The target is large ribosomal subunit protein mL53 from Actinopterygii.

Target sequence: MAASKKAGVVLKTVKQIIVQFCPFDNNARSAREFLSIVWSDRARSTNMNCEVITQVKHDRSEPTIDVMFVDGERLLMKGSNLTIKEILSALQSHCSAKDPQAKAGDKK

Starting nanobody, numbered sequentially along the chain: QLQLVESGGGLVQAGGSLRLSCTASGSVWANGWFRQGPGKEREFVAYILLQDGNIYYADSVKGRFTISRDNAKNTLYLQMNSLKSEDTAVYYCAALDSSSLTTTVWGKGTRVTVSS

Co-folded model of the target and the binder:
Amino acid sequence: MAASKKAGVVLKTVKQIIVQFCPFDNNARSAREFLSIVWSDRARSTNMNCEVITQVKHDRSEPTIDVMFVDGERLLMKGSNLTIKEILSALQSHCSAKDPQAKAGDKK
Amino acid sequence: QLQLVESGGGLVQAGGSLRLSCTASGSVWANGWFRQGPGKEREFVAYILLQDGNIYYADSVKGRFTISRDNAKNTLYLQMNSLKSEDTAVYYCAALDSSSLTTTVWGKGTRVTVSS
């Protein structure tokens, strides 16, 4: 919910993240930024069990970010059409919907 | 600002070997080699993702080129064996800065010419 003003993210409800991308392509900028955030100490401390996997390509294919939540729901994002702000917003919205403590804190 | 310094290019006979070096001034997230031959687009040669250490090669160089990295010296190497005239190109070191990941940093390039 209250998204951090900085590039912070809470991964409490996230089981696995798979990022597929061409690391040096311009269309992968948001995918690279996303990885920097979810690999950060801040993000890791919110869920030490969340698995972050990279699948590197060199065929200029479109980057994808595939998020699996602990409840089995899956969020797939096509990174070439999304900014980092959009990616984080979508992720945080799904995370907030699954975290009763975050929802309880929002309205009060 | 991350900077890359390349060396090792030169003239070599077909079948010969050459070793390229690239030293980075700061922490890198990914480090690799690309090349651009006459009249061609810049193409991927080999790179390393430092988080997991995985190495990737273009099909055209597999078995002939070996990429490696001395992390203590922050230096990337490309050992090029069994060189062919098709390998003639300007070779560019590329890196992604660990702190930003927003823009690829390129070296100025080092020329490799393979004579028959």
């Amino acid at each position: 919910m209250a998204a951090s003003k900085k590039a912070g993210v809470v991964l409490k409800t996230v089981k696995q993240i798979i990022v597929q991308f061409c690391p040096f392509d311009n269309n992968a900028r948001s995918a690279r930024e996303f990885l920097s955030i979810v690999w950060s100490d801040r993000a890791r401390s919110t869920n030490m069990n969340c698995e972050v996997i990279t699948q590197v390509k060199h065929d200029r294919s479109e980057p994808t970010i595939d998020v699996m939540f602990v409840d089995g729901e899956r969020l797939l994002m096509k990174g070439s059409n999304l900014t980092i702000k959009e990616i984080l917003s979508a992720l945080q919205s799904h995370c907030s919907a699954k975290d009763p403590q975050a929802k309880a804190g929002d309205k009060k | 600002q991350l900077q890359l310094v390349e060396s090792g290019g030169g003239l070599v006979q077909a079948g010969g070997s050459l070793r390229l070096s690239c030293t980075a001034s700061g922490s890198v997230w990914a480090n690799g080699w690309f090349r651009q031959g006459p009249g061609k687009e810049r193409e991927f040669v080999a790179y390393i993702l430092l988080q997991d250490g995985n190495i990737y090669y273009a099909d055209s160089v597999k078995g002939r080129f070996t990429i490696s990295r001395d992390n203590a010296k922050n230096t990337l190497y490309l050992q090029m064996n069994s060189l062919k005239s098709e390998d003639t190109a300007v070779y560019y070191c590329a890196a992604l800065d660990s702190s930003s990941l927003t823009t690829t940093v390129w070296g100025k390039g080092t020329r490799v010419t393979v004579s028959s």

All structures and binding outcomes here are computed predictions, not measurements.

## Mutant W29→E

The binder mutation W29→E is predicted to destabilize the complex. The tryptophan rests against target F21, L35 and W39, whereas the glutamate mutant cannot be placed with confidence. A charged side chain is probably a poor substitute for a large ring on this hydrophobic patch. The starting design remains the baseline, the best design so far.

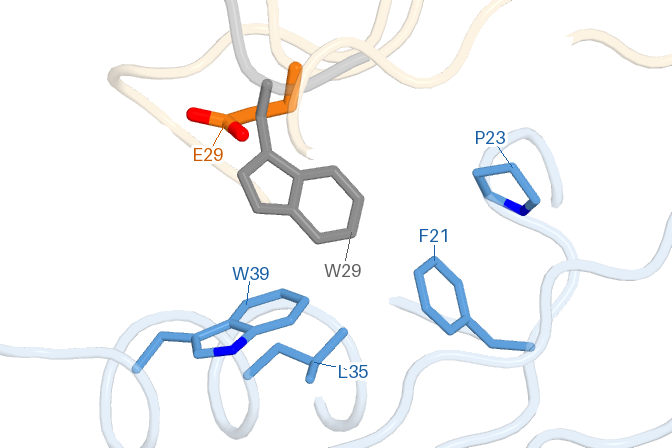
W29→E, with the old side chain in gray, the new one in orange, and target F21, P23, L35 and W39 in blue. Dashes in these pictures mark polar contacts in a single prediction; the description keeps to bonds found in a majority of the models.

## Mutant L101→W

L101→W comes out about level with the baseline and is not kept. The leucine hydrogen-bonds through its backbone to target R32, while the tryptophan instead lies against S36 and W39, further along the target helix. The two arrangements may be of similar worth.

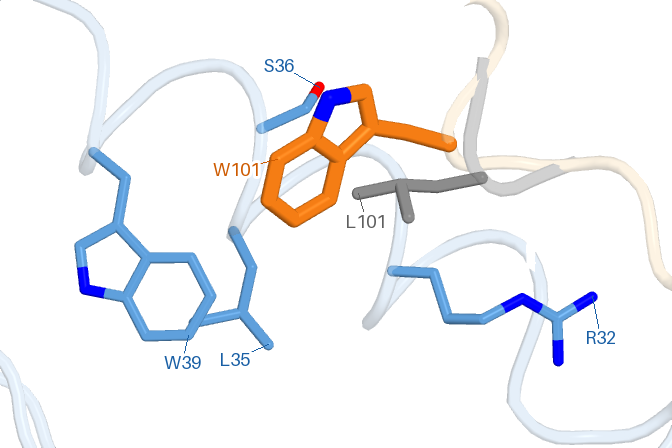
L101→W beside target R32, L35, S36 and W39.

## Mutant N31→I

N31→I comes out ahead in the prediction and joins the baseline. Both side chains only graze target F24, but elsewhere binder Y47 gains a hydrogen bond to target H58. The benefit may be indirect, perhaps through better packing within the nanobody.

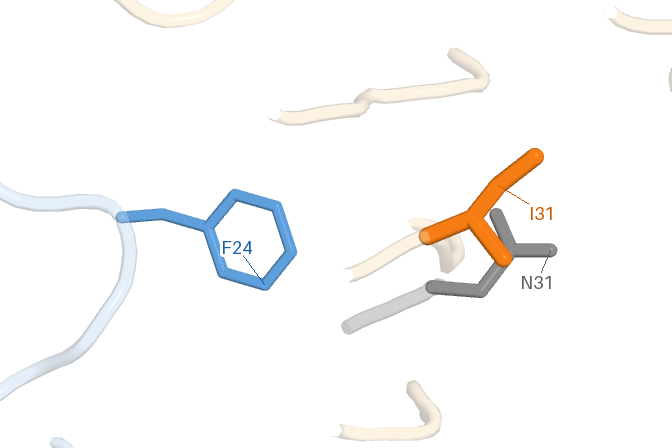
N31→I with target F24.

## Mutant L96→V

Predicted stability is essentially unchanged by L96→V, so leucine stays. Valine, like leucine, meets target F24 and R32, suggesting that a somewhat smaller hydrophobic group can serve here.

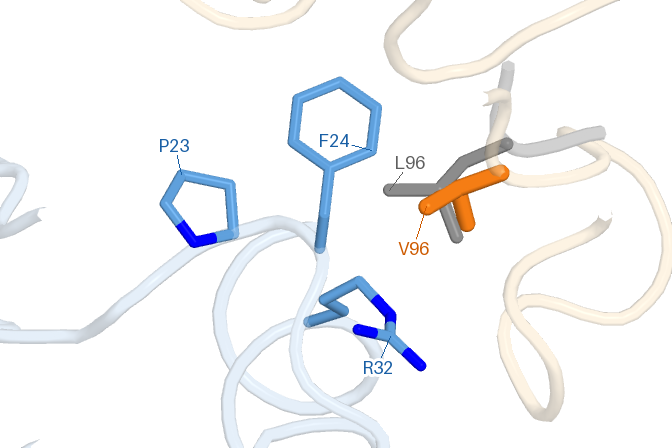
L96→V among target P23, F24 and R32.

## Mutant L49→N

The L49→N mutant falls far behind in the prediction. In the baseline, leucine only brushes target F21, P23 and V56, yet with asparagine no reliable binding arrangement emerges. Even this light contact may help shield a nonpolar surface on which an amide would lack hydrogen-bond partners.

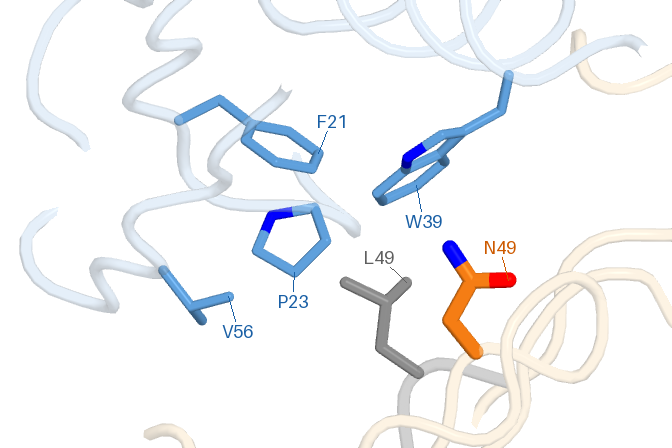
L49→N with target F21, P23, W39 and V56.

## Mutant Q51→F

Q51→F is predicted to stabilize the complex greatly and is carried forward. Glutamine leans on target W39 alone, whereas phenylalanine reaches L35, W39 and T54 and adds a backbone hydrogen bond to W39. Binder D52 also gains contact with that tryptophan. The aromatic ring plausibly covers this largely hydrophobic surface between helix and strand better than a polar amide does.

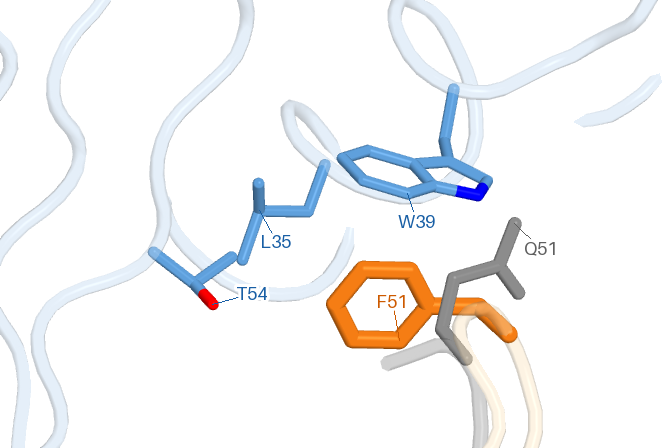
Q51→F beside target L35, W39 and T54.

## Mutant T102→G

With T102→G, the prediction hardly moves, and threonine is retained. Glycine gives up packing against target R29 but keeps the backbone hydrogen bond to R32, which needs no side chain. Elsewhere, binder W29 trades its contact with target F21 and its hydrogen bond to S36 for packing against E33 and S36. Binder L49 picks up target F21, and binder F51 loses its packing against target W39. These shifts appear to balance out.

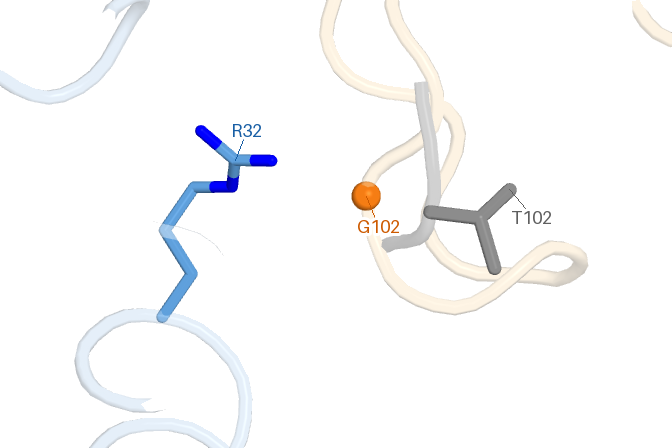
T102→G near target R32, with the old binder superimposed on the new pose.

## Mutant S98→T

S98→T makes no appreciable difference to the prediction and is not adopted. Neither residue has a consistent contact with the target, so the extra methyl group probably has nothing to engage.

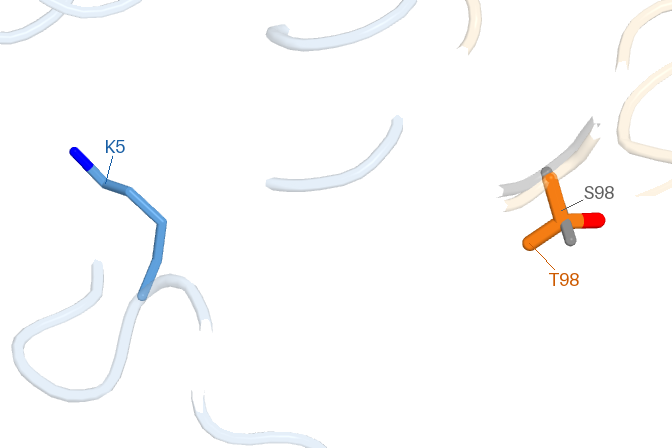
S98→T with target K5.

## Mutant D52→F

D52→F is predicted to destabilize the complex. Aspartate touches target W39, and the new phenylalanine extends to L35 and T54 as well. However, binder F51 loses those same residues and moves against target S36. The adjacent rings seem to compete for one patch, so the added contacts come at a neighbor's expense.

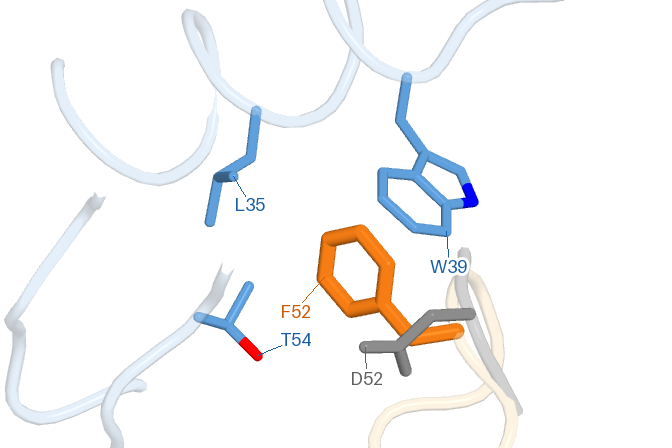
D52→F beside target L35, W39 and T54.

## Mutant L101→H

The L101→H mutant roughly ties with the baseline, which stands. Histidine preserves the backbone hydrogen bond to target R32 and the contact with E33, and adds a hydrogen bond to S36. That gain may be offset by lost packing, both its own against R32 and that of binder T102 against target R29.

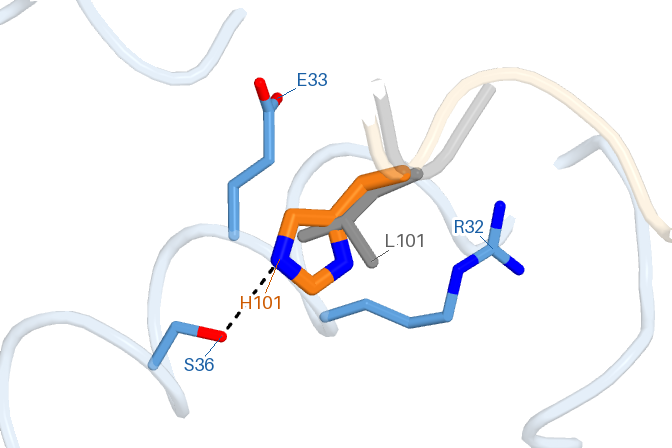
L101→H alongside target R32, E33 and S36.

## Mutant S100→D

S100→D is predicted to stabilize the complex and becomes part of the baseline. Serine only skims target R29, and aspartate has no persistent partner, so the contacts do not explain the gain. Longer-range attraction to target R29 and R32 is one possibility.

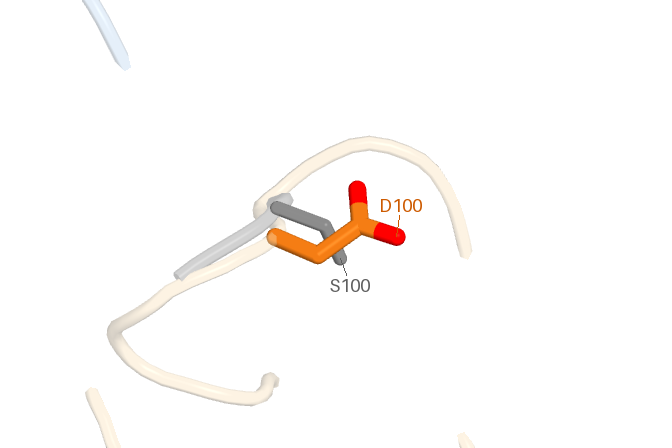
S100→D, with no target residue near enough to be drawn.

## Mutant L96→Y

L96→Y comes out neither ahead nor behind and is set aside. Tyrosine keeps the contacts with target F24 and R32 and adds a hydrogen bond to R32, while binder Y56 and T104 gain contact with target H58 and F24, respectively. Losses may cancel this: binder W29 no longer bonds to target S36, and binder F51 and A94 lose contact with target L35 and F24, respectively.

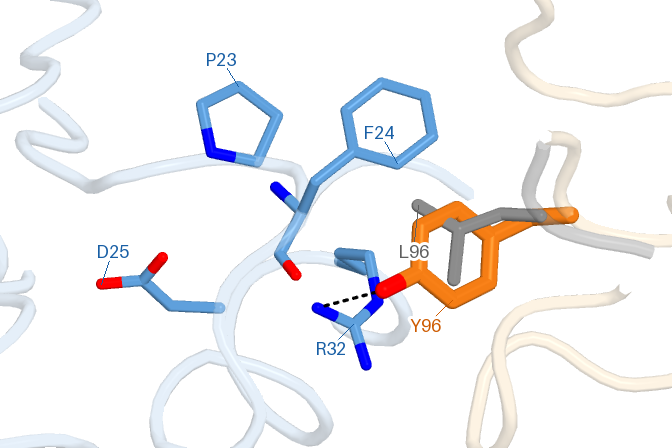
L96→Y among target P23, F24, D25 and R32.

## Mutant L96→Q

A large destabilization is predicted for L96→Q. Glutamine still lies against target F24 and R32, and binder Y47 gains contact with target V56, but hydrogen bonds from binder W29 to target S36 and from binder T102 to target R29 disappear. Since valine and tyrosine are tolerated, burying a polar amide beside F24 is a likely cost.

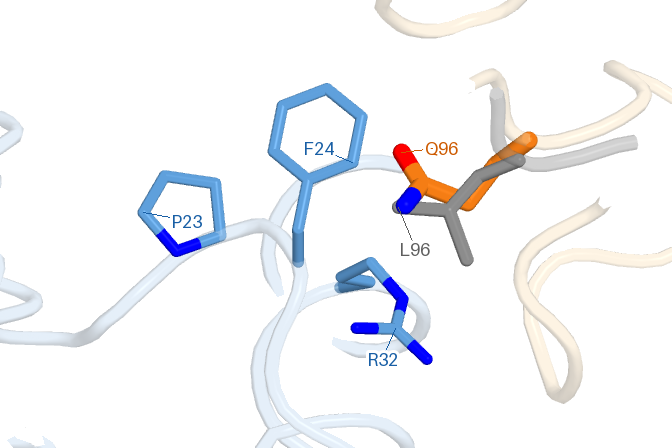
L96→Q with target P23, F24 and R32.

## Mutant L96→I

L96→I comes out behind in the prediction. Isoleucine keeps leucine's contacts with target F24 and R32, but the same hydrogen bonds to S36 and R29 are lost as with glutamine. Exact shape may matter alongside hydrophobicity. Branching near the backbone is not a sufficient explanation, since valine shares it and is tolerated on an earlier baseline.

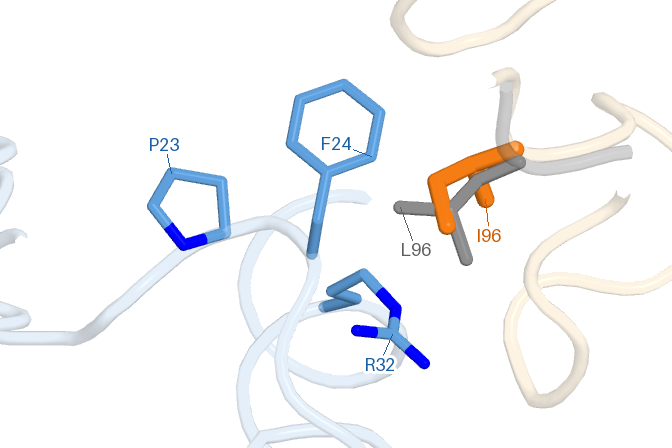
L96→I beside target P23, F24 and R32.

## Mutant G32→A

The mutation G32→A is predicted to destabilize the complex severely. Binder G32 scarcely reaches target F24, whereas alanine presses against it. Binder Y47 gains contact with target V56, and binder T102 loses its hydrogen bond to target R29. Glycine probably leaves room for the F24 ring that even a methyl group would crowd.

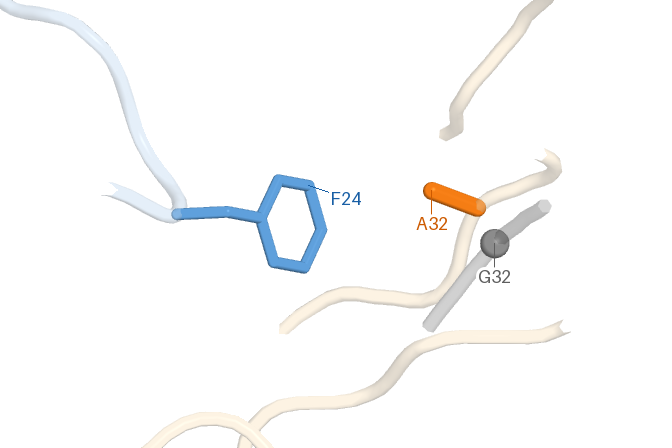
G32→A next to target F24.

## Mutant L101→D

L101→D leaves the design far behind in the prediction. Leucine lies against target R32 and E33 and bonds to R32 through its backbone, while aspartate makes only glancing contact with R29 and R32. Binder T102 loses its hydrogen bonds to both arginines, and binder A94 loses contact with target F24. Because tryptophan and histidine are tolerated, repulsion from target E33 is a plausible cause.

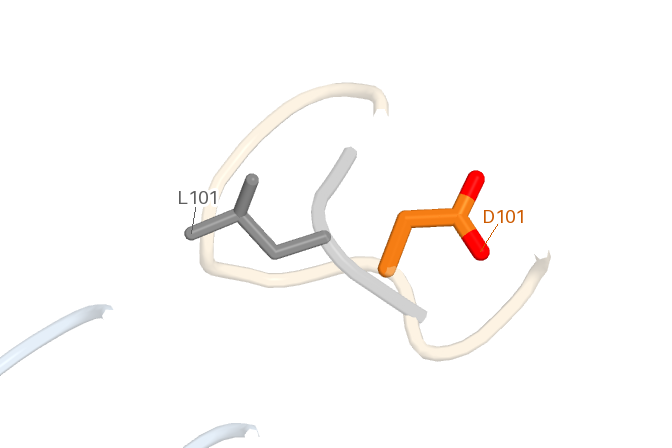
L101→D, with the old binder superimposed on the new pose and no target residue close enough to be drawn.

## Mutant A95→M

The prediction places A95→M behind the baseline. Both residues make only marginal contact with target F24, so the interface offers no explanation. The longer side chain might disturb the nanobody's own packing.

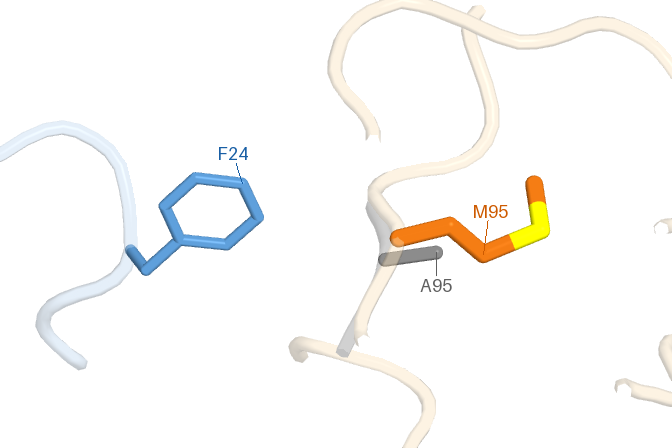
A95→M with target F24.

## Mutant D52→S

D52→S leaves predicted stability about where it is, and aspartate stays. Serine maintains the contact with target W39, and binder T104 gains one with target F24. The negative charge at position 52 therefore appears dispensable.

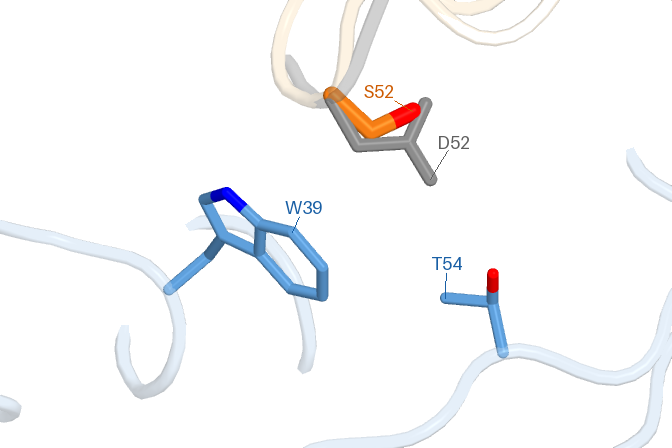
D52→S beside target W39 and T54.

## Mutant Y47→N

Y47→N comes out on a par with the baseline and is not carried forward. Asparagine keeps the contact with target F24 and the hydrogen bond to H58, but lacks tyrosine's packing against P23 and H58. Binder W29 also loses its bond to target S36. New contacts of binder L49 with target V56 and binder T104 with target F24 may compensate.

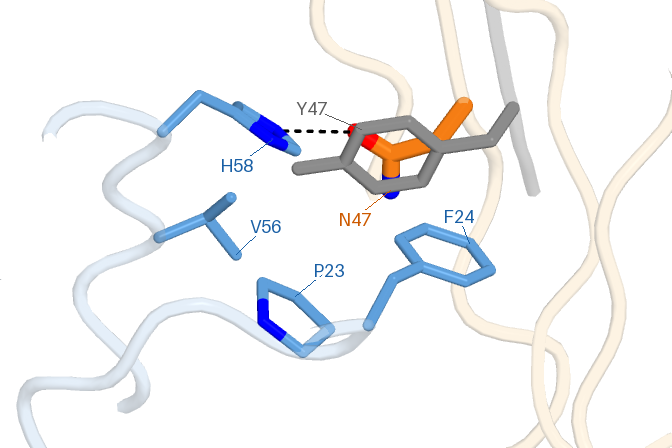
Y47→N among target P23, F24, V56 and H58.

## The resulting design

The best design in this ranked series carries N31→I + Q51→F + S100→D and comes out far ahead of the start, with a confidently predicted interface.

Final sequence: QLQLVESGGGLVQAGGSLRLSCTASGSVWAIGWFRQGPGKEREFVAYILLFDGNIYYADSVKGRFTISRDNAKNTLYLQMNSLKSEDTAVYYCAALDSSDLTTTVWGKGTRVTVSS

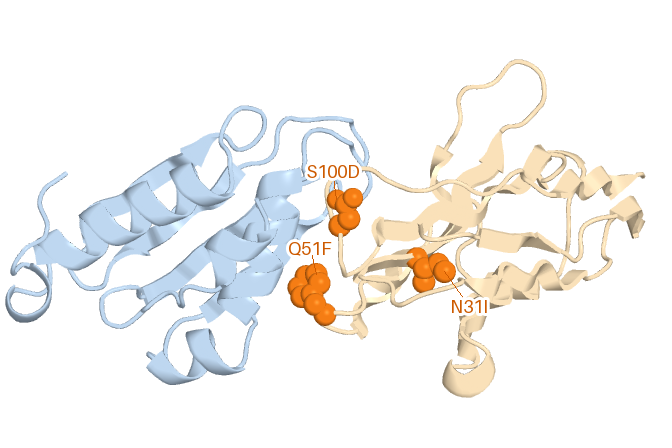
The whole final complex, with the target in pale blue, the binder in pale orange, and the side chains of N31→I + Q51→F + S100→D as orange spheres.

The predictions favor a binder that surrounds target loop residue F24 without crowding it. Binder A30, F34, Y47, A94 and L96 line this site, and glycine at 32 appears to leave the necessary space. Isoleucine is preferred to asparagine at 31. Position 96 accepts leucine, valine or tyrosine, while at 47 either tyrosine or asparagine can hydrogen-bond to target H58.

The hydrophobic surface around target F21, P23, L35 and W39 favors aromatic rings at binder positions 29 and 51, leucine at 49, and a small polar neighbor at 52. Along the target helix, binder residues 101 and 102 hold R32 through backbone hydrogen bonds and tolerate some side-chain variation. Negative charge is favored at binder position 100, and binder E41 forms a salt bridge with target R60, although its contribution is untested.

The predictions argue against glutamate at binder position 29, asparagine at 49, glutamine or isoleucine at 96, aspartate at 101, a second phenylalanine at 52, and added bulk at 32 or 95.